Substitutions in a minibinder against an anti-anti-sigma factor

The target was the anti-anti-sigma factor of Micromonospora pattaloongensis.

Target sequence: MGATTKSTVPLVEVAITDDIDTAAVPALTATFTEILSLRPHRVVVDLAECRGLDAAGVGMLLDVHRRLWRDGALLTLRSPTPRLRRILDLARVGHVLHIAADDGETP

Starting binder sequence: MLLSRFAREHPGSGGVEIIEKPGHTIYIYNRKSLEKLYESIKRRFLELLKKGDNLSPEEEREAKRLASQMRDIKELLKQSQ

This is the structural model for those sequences.
Amino acid sequence: MGATTKSTVPLVEVAITDDIDTAAVPALTATFTEILSLRPHRVVVDLAECRGLDAAGVGMLLDVHRRLWRDGALLTLRSPTPRLRRILDLARVGHVLHIAADDGETP
Amino acid sequence: MLLSRFAREHPGSGGVEIIEKPGHTIYIYNRKSLEKLYESIKRRFLELLKKGDNLSPEEEREAKRLASQMRDIKELLKQSQ
């Protein structure tokens, strides 16, 4: 391989420990915008310690998904608590957002 | 799969870039980081296999998790060419 090719970023993981709500959306949007500039192949959001999600948060996650999908990249939400999973189910985003349990870990 | 847990438990294992912010932490994995992480995970996995029948339930869960992480890394490296 030629040394002139820069390394890609195959994976970015984001561990979120605060609520994903109206107050947090501006900072998280800025974070995801920085992540998208790296052109990752896959982004995994670890929700194991995230306690809250509102409509603004769901909207932000959908926007991140759309921006990644345009680049051919995958967004995965991992290990949502039962409460967050219910909110995601009620928002009916499971057909758009890839949501996975962490098979090797306890929530 | 969550490679960040292995990276936290084994500091320096893959040279993962970690950016800490209020309320969230970002882990950035380039190809070299994933390759080094794979070798570290494989080493731990083989250590557990050497115990044979003496694995605790916790060690058995760890071994399964490590195997899954190794498969995921291989897939990422193949896709990210």
């Amino acid at each position: 391989m030629g040394a002139t090719t820069k390394s890609t970023v195959p994976l970015v993981e984001v561990a979120i420990t605060d609520d994903i709500d109206t107050a947090a959306v501006p900072a998280l949007t800025a974070t995801f915008t920085e992540i998208l500039s790296l052109r990752p192949h896959r982004v995994v959001v670890d929700l194991a310690e995230c306690r809250g999600l509102d409509a603004a948060g769901v909207g932000m996650l959908l926007d991140v998904h759309r921006r990644l999908w345009r680049d051919g990249a995958l967004l995965t939400l991992r290990s949502p608590t039962p409460r967050l999973r219910r909110i995601l189910d009620l928002a009916r985003v499971g057909h758009v957002l890839h949501i996975a349990a962490d098979d090797g870990e306890t929530p | 799969m969550l490679l960040s847990r292995f990276a936290r438990e084994h500091p320096g294992s893959g040279g993962v870039e970690i950016i800490e912010k209020p309320g969230h932490t970002i882990y950035i994995y380039n190809r070299k980081s994933l390759e080094k992480l794979y070798e570290s995970i494989k080493r731990r996995f083989l250590e557990l296999l050497k115990k044979g029948d003496n694995l605790s339930p916790e060690e058995e869960r760890e071994a399964k998790r490590l195997a899954s992480q190794m498969r995921d890394i291989k897939e990422l490296l193949k896709q990210s060419q």

All structures and binding outcomes described here were computed, not measured.

Mutant 1. With binder substitutions L3K and R65H, predicted affinity fell relative to the starting design, the initial reference. In the binder's first helix, Leu3 had rested against target Leu11 and made a backbone hydrogen bond to target Glu13; lysine did neither. This loss probably outweighed a new hydrogen bond from binder His65, in the third helix, to target Asp102.

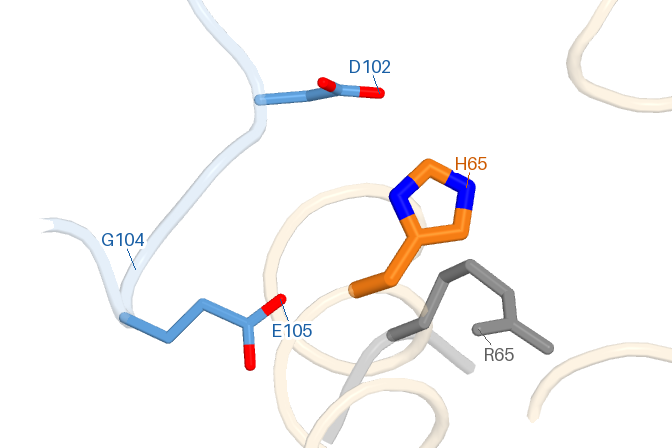
Close-up of R65H (old side chain gray, new orange) with target Asp102, Gly104 and Glu105 (blue). In every panel, a dashed line is a polar contact in that particular model; the text follows the consensus of the predictions, so the two can differ.

Mutant 2. In the T25M/Y27I mutant, the modelled interaction was weakened. Both positions, on the binder's second strand, kept their backbone pairing with target Ala15 and Glu13, respectively, and methionine added packing against the alanine. Isoleucine may have covered the glutamate less well than the flat tyrosine ring, but the contacts gave no clear explanation.

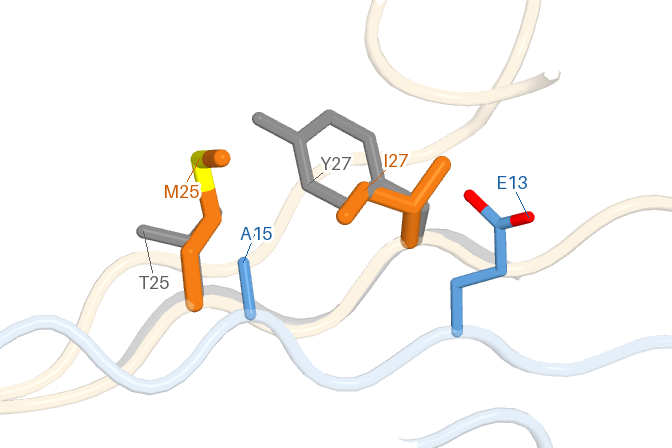
Y27I and T25M with target Glu13 and Ala15.

Mutant 3. When the binder took on L2N and R5Y, engagement was predicted to be preserved, and the reference was kept. Near the binder's N terminus, Asn2 traded leucine's contact with target Asp46 for a hydrogen bond to target Arg78, perhaps an even exchange. Binder Tyr5 found no lasting partner.

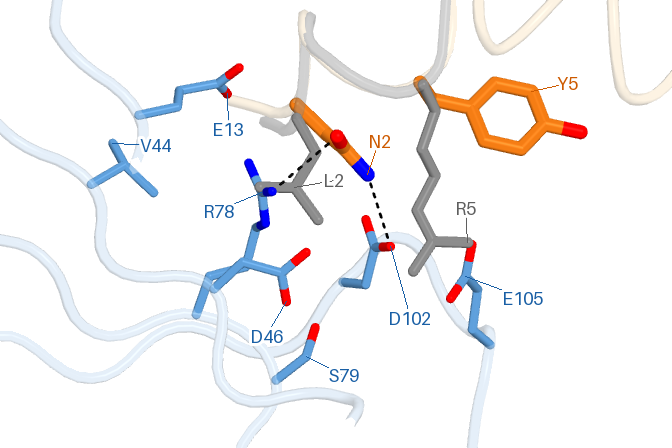
L2N and R5Y with target residues including Asp46 and Arg78.

Mutant 4. The N30T/Q79E mutant was predicted to outperform the reference and replaced it. Binder loop residue 30 only grazed the target before and after, whereas Glu79, in the binder's third helix, settled against target His41. A negative charge plausibly suited the neighbouring target Arg42, although neither substitution was tested alone.

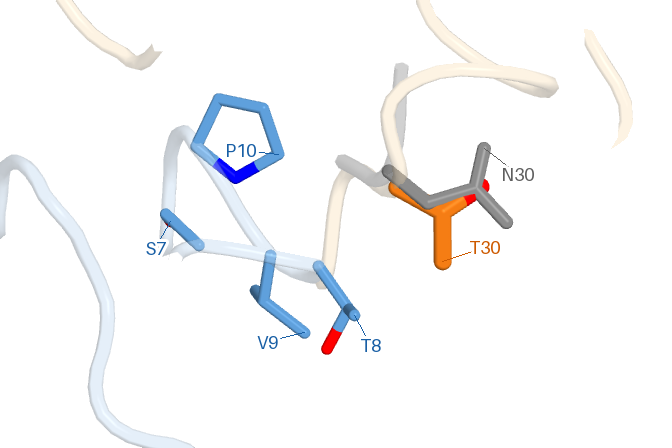
N30T with target Ser7, Thr8, Val9 and Pro10.

Mutant 5. For K21R with Q81E, predicted affinity stayed level, and neither was retained. On the binder's first strand, Arg21 kept lysine's salt bridge to target Glu34 and added a hydrogen bond to target Thr31, without evident benefit. The binder's last residue remained at the fringe of the interface.

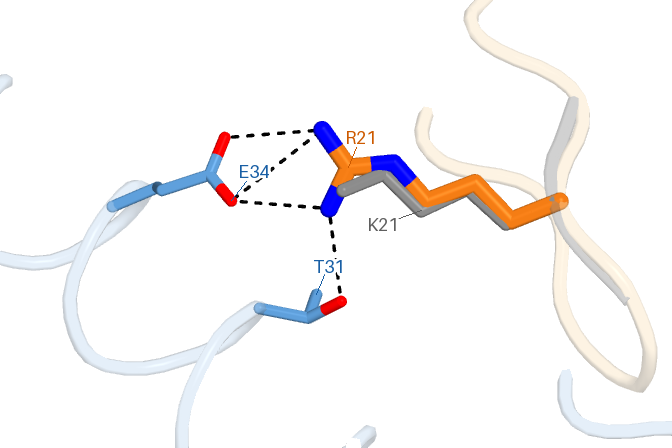
K21R with target Thr31 and Glu34.

Mutant 6. With Y29F and S80T, the computed interaction was strengthened, and this mutant became the reference. Binder Phe29 kept the second strand's pairing with target Leu11 and the ring's contacts with target Leu11 and Glu13. The tyrosine hydroxyl's hydrogen bond to that glutamate disappeared, while binder Ser4 regained one lost in mutant 4, suggesting that the hydroxyls competed. Binder Thr80, like the serine, lay against target Pro10 and His41.

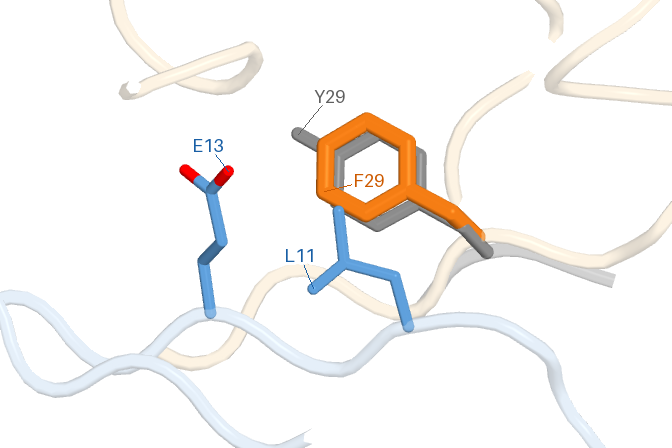
Y29F with target Leu11 and Glu13.

Mutant 7. With K21R and E39K, engagement was expected to be preserved, and the reference stood. Binder Arg21 again reached target Thr31 as well as Glu34, while position 39, in the binder's second helix, made no stable target contact with either charge.

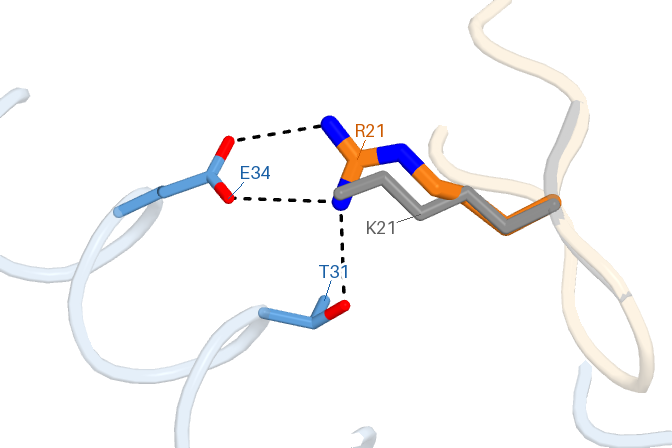
K21R beside target Thr31 and Glu34.

Mutant 8. The M1Y/L3V mutant performed worse than the reference in the predictions. Binder Tyr1 still met target Asp103, and binder Val3 still met target Leu11 and Glu13, so the contacts did not explain the decline. Valine's shorter reach and lower helix propensity may have contributed.

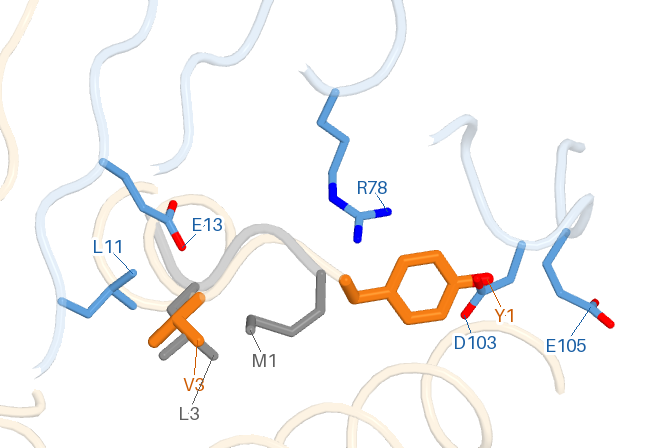
M1Y and L3V with target residues including Leu11, Glu13 and Asp103.

Mutant 9. For S4L with F29Y, predicted affinity fell. Binder Tyr29 recovered its hydrogen bond to target Glu13, but binder Leu4 could not replace the serine's side-chain bond and pressed a nonpolar group against target Glu13 and Asp46, probably a poor match. Binder Leu2 also lost contact with that aspartate.

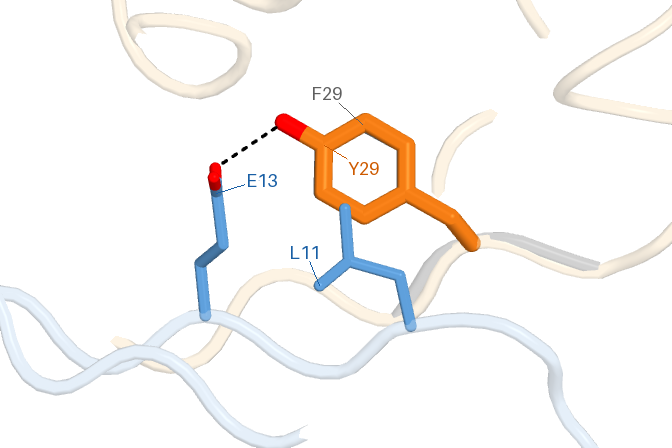
F29Y with target Leu11 and Glu13.

Mutant 10. In the F29L/S68V mutant, the modelled interaction was greatly weakened. Binder Leu29 held on to target Leu11 but no longer covered target Glu13. Because position 68, in the binder's third helix, had no persistent target contact, the missing ring was the likelier cause, although valine might also have disturbed the helix.

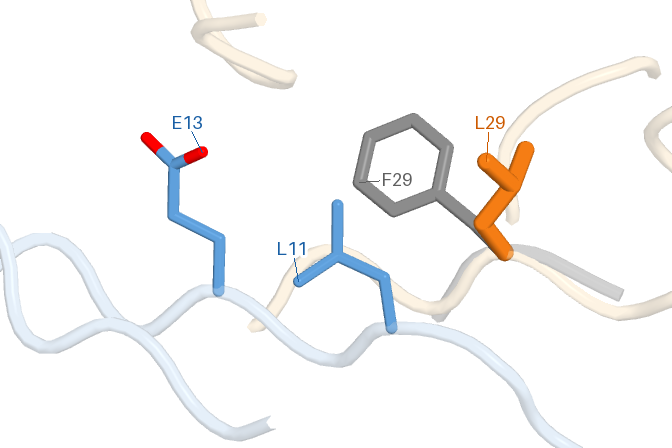
F29L with target Leu11 and Glu13.

Mutant 11. When the binder took on M1Q and L76Q, predicted engagement was impaired. Binder Gln1 added a contact with target Arg78, and Gln76, in the binder's third helix, stayed against target Leu11 and Arg42. A polar amide probably suited the target leucine less well than the original hydrocarbon side chain.

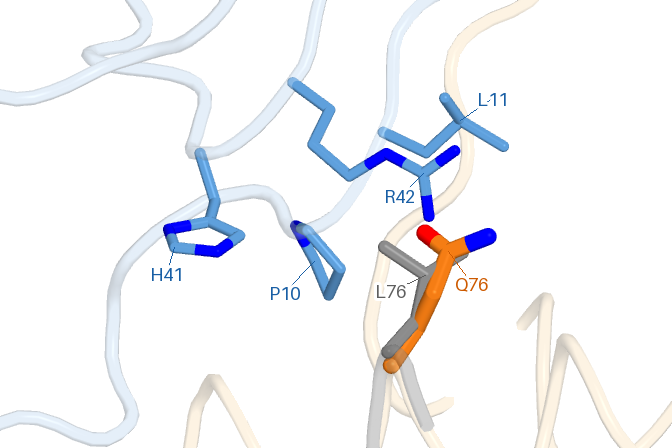
L76Q with target Pro10, Leu11, His41 and Arg42.

Mutant 12. The R5N/R65K mutant was predicted to perform on par with the reference and was not adopted. Neither helical position engaged the target consistently before or after, which probably explained the tolerance.

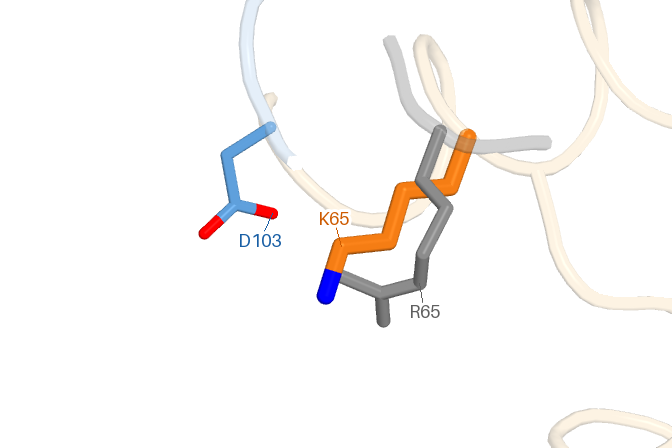
R65K with target Asp103.

Mutant 13. For T30V with R31M, predicted affinity fell sharply. Binder Val30 remained peripheral, but Met31, in the binder's second helix, only brushed target Pro10, against which arginine had rested. Binder Thr80 also lost that proline, and binder Glu79 lost target His41, suggesting that the change had shifted the third helix.

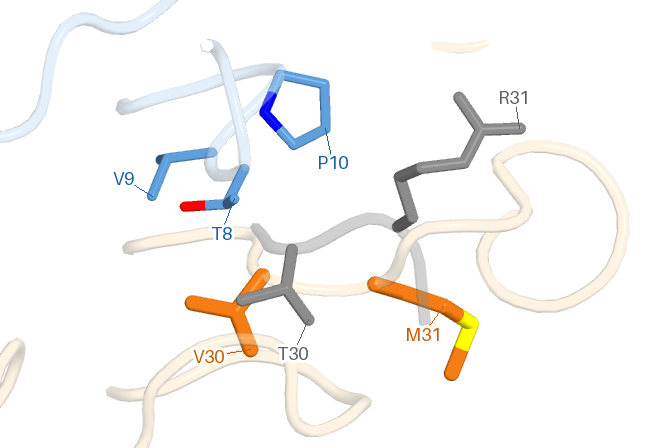
R31M and T30V with target Thr8, Val9 and Pro10.

Mutant 14. With M1N and T80K, the computed interaction was preserved, leaving the reference unchanged. Binder Asn1 largely withdrew from target Asp103, and binder Lys80 left target Pro10 and only skimmed target His41. These contacts appeared dispensable, although a new one between binder Leu2 and target Glu13 may have compensated.

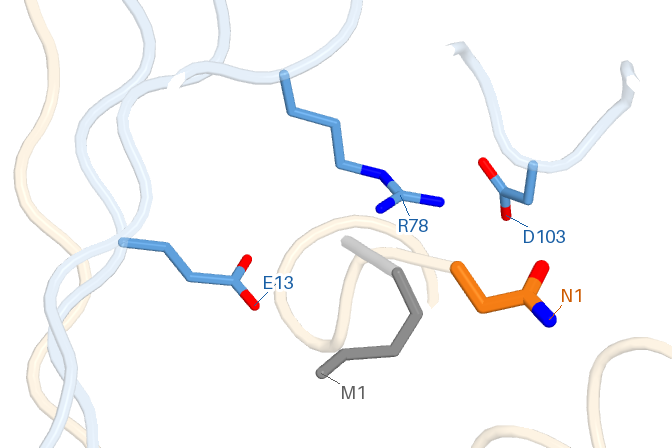
M1N with target Glu13, Arg78 and Asp103.

Mutant 15. With M1N and H24A, engagement was expected to hold steady, and neither was carried forward. Binder His24, on the second strand, had nestled among target Val14, Ile16, Leu28 and Thr31, hydrogen bonding to the threonine. Alanine gave up most of this, and binder Gly23 lost its backbone bond to target Asp18, while binder Asn1 stayed against target Asp103. The contacts did not explain why the losses were tolerated.

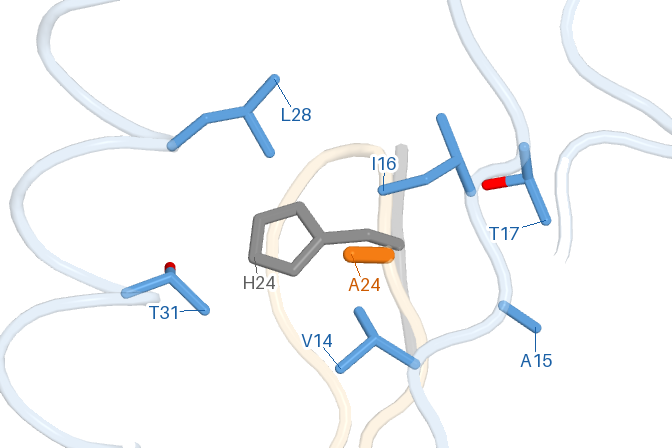
H24A with target residues including Val14, Ile16, Leu28 and Thr31.

Mutant 16. The A7L/E79K mutant matched the reference in the predictions and did not replace it. Binder Lys79 still touched target His41 but lost glutamate's hydrogen bond to it and the salt bridge to target Arg42. Binder Leu7 made no lasting contact, but a new salt bridge from adjacent Arg8 to target Asp46 may have offset the losses.

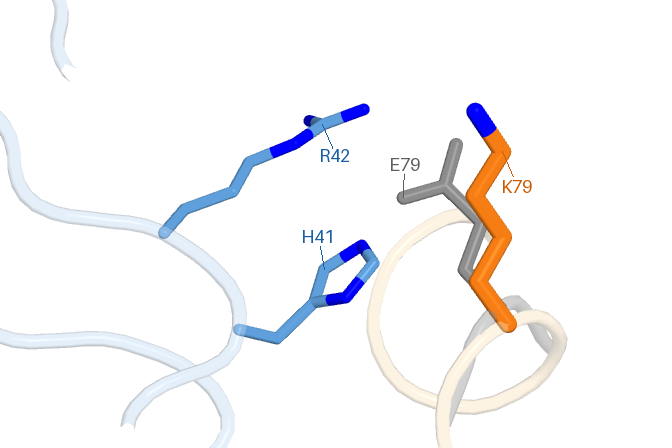
E79K with target His41 and Arg42.

Mutant 17. For F29Y with T80E, predicted affinity fell. Binder Tyr29 again hydrogen bonded to target Glu13, while binder Glu80 lost close contact with target Pro10 and His41. A similar loss had been tolerated in mutant 14, which pointed toward the tyrosine, although the added negative charge could not be excluded.

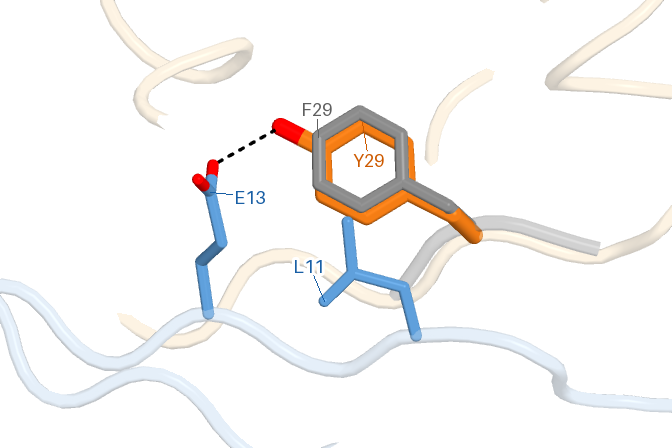
F29Y beside target Leu11 and Glu13.

Mutant 18. In the I28F/E79D mutant, the modelled interaction was weakened. Binder Phe28, on the second strand, kept contact with target Val9 and Leu38 and also reached target Val12. The shorter binder Asp79 lost the bonds to target His41 and Arg42. Since mutant 16 had tolerated losing those bonds, the bulky ring may have fitted poorly, but the effects were not separated.

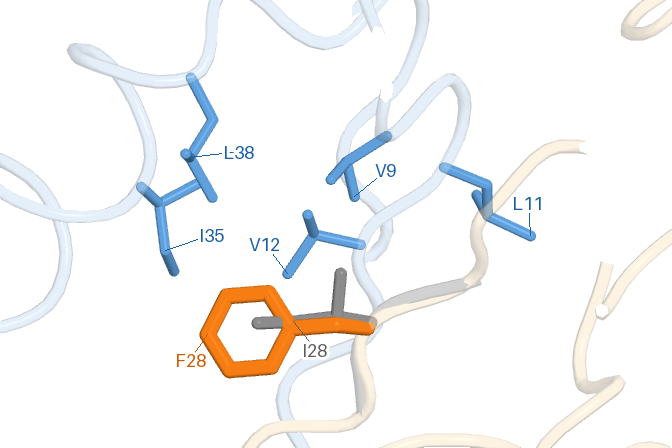
I28F with target residues including Val9, Val12 and Leu38.

The best design overall was mutant 6, which carried Y29F, N30T, Q79E and S80T. It was predicted to bind better than the starting design, and its interface was modelled with confidence.

Final binder sequence: MLLSRFAREHPGSGGVEIIEKPGHTIYIFTRKSLEKLYESIKRRFLELLKKGDNLSPEEEREAKRLASQMRDIKELLKETQ

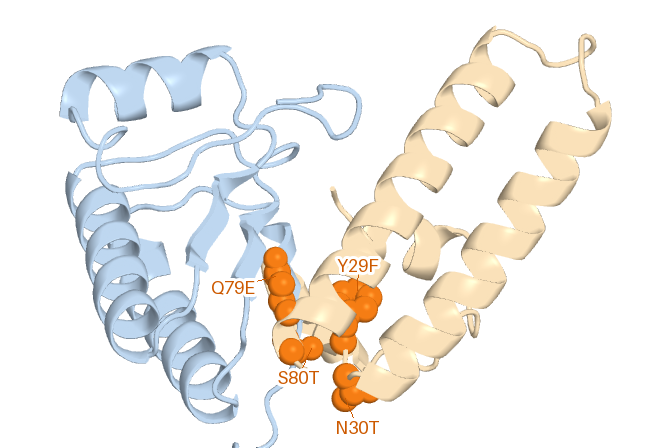
The final complex, with the target pale blue, the binder pale orange and side chains that differ from the start as orange spheres.

The predictions favored a binder whose residues 23 to 29 paired along the backbone of target Leu11 to Asp18. Because substitutions came in pairs, individual side-chain preferences remained inferences. The best supported was a nonpolar cluster of binder Leu3, Phe29 and Leu76 around target Leu11, with the small, polar binder Ser4 bonding to target Glu13. Also favored were aromatic Tyr27 and aliphatic Ile28 on the binder's strand, followed by its Thr30 and Arg31 near target Pro10. Either lysine or arginine at binder position 21 served opposite target Glu34, and binder positions 1, 5, 24, 79 and 80 tolerated at least some change.

The changes to avoid were charged, polar or smaller side chains in the cluster around target Leu11, tyrosine at binder position 29, and bulkier nonpolar residues at binder positions 4 and 28. The largest predicted losses accompanied removal of the ring at binder position 29 and joint replacement of binder Thr30 and Arg31 with nonpolar residues.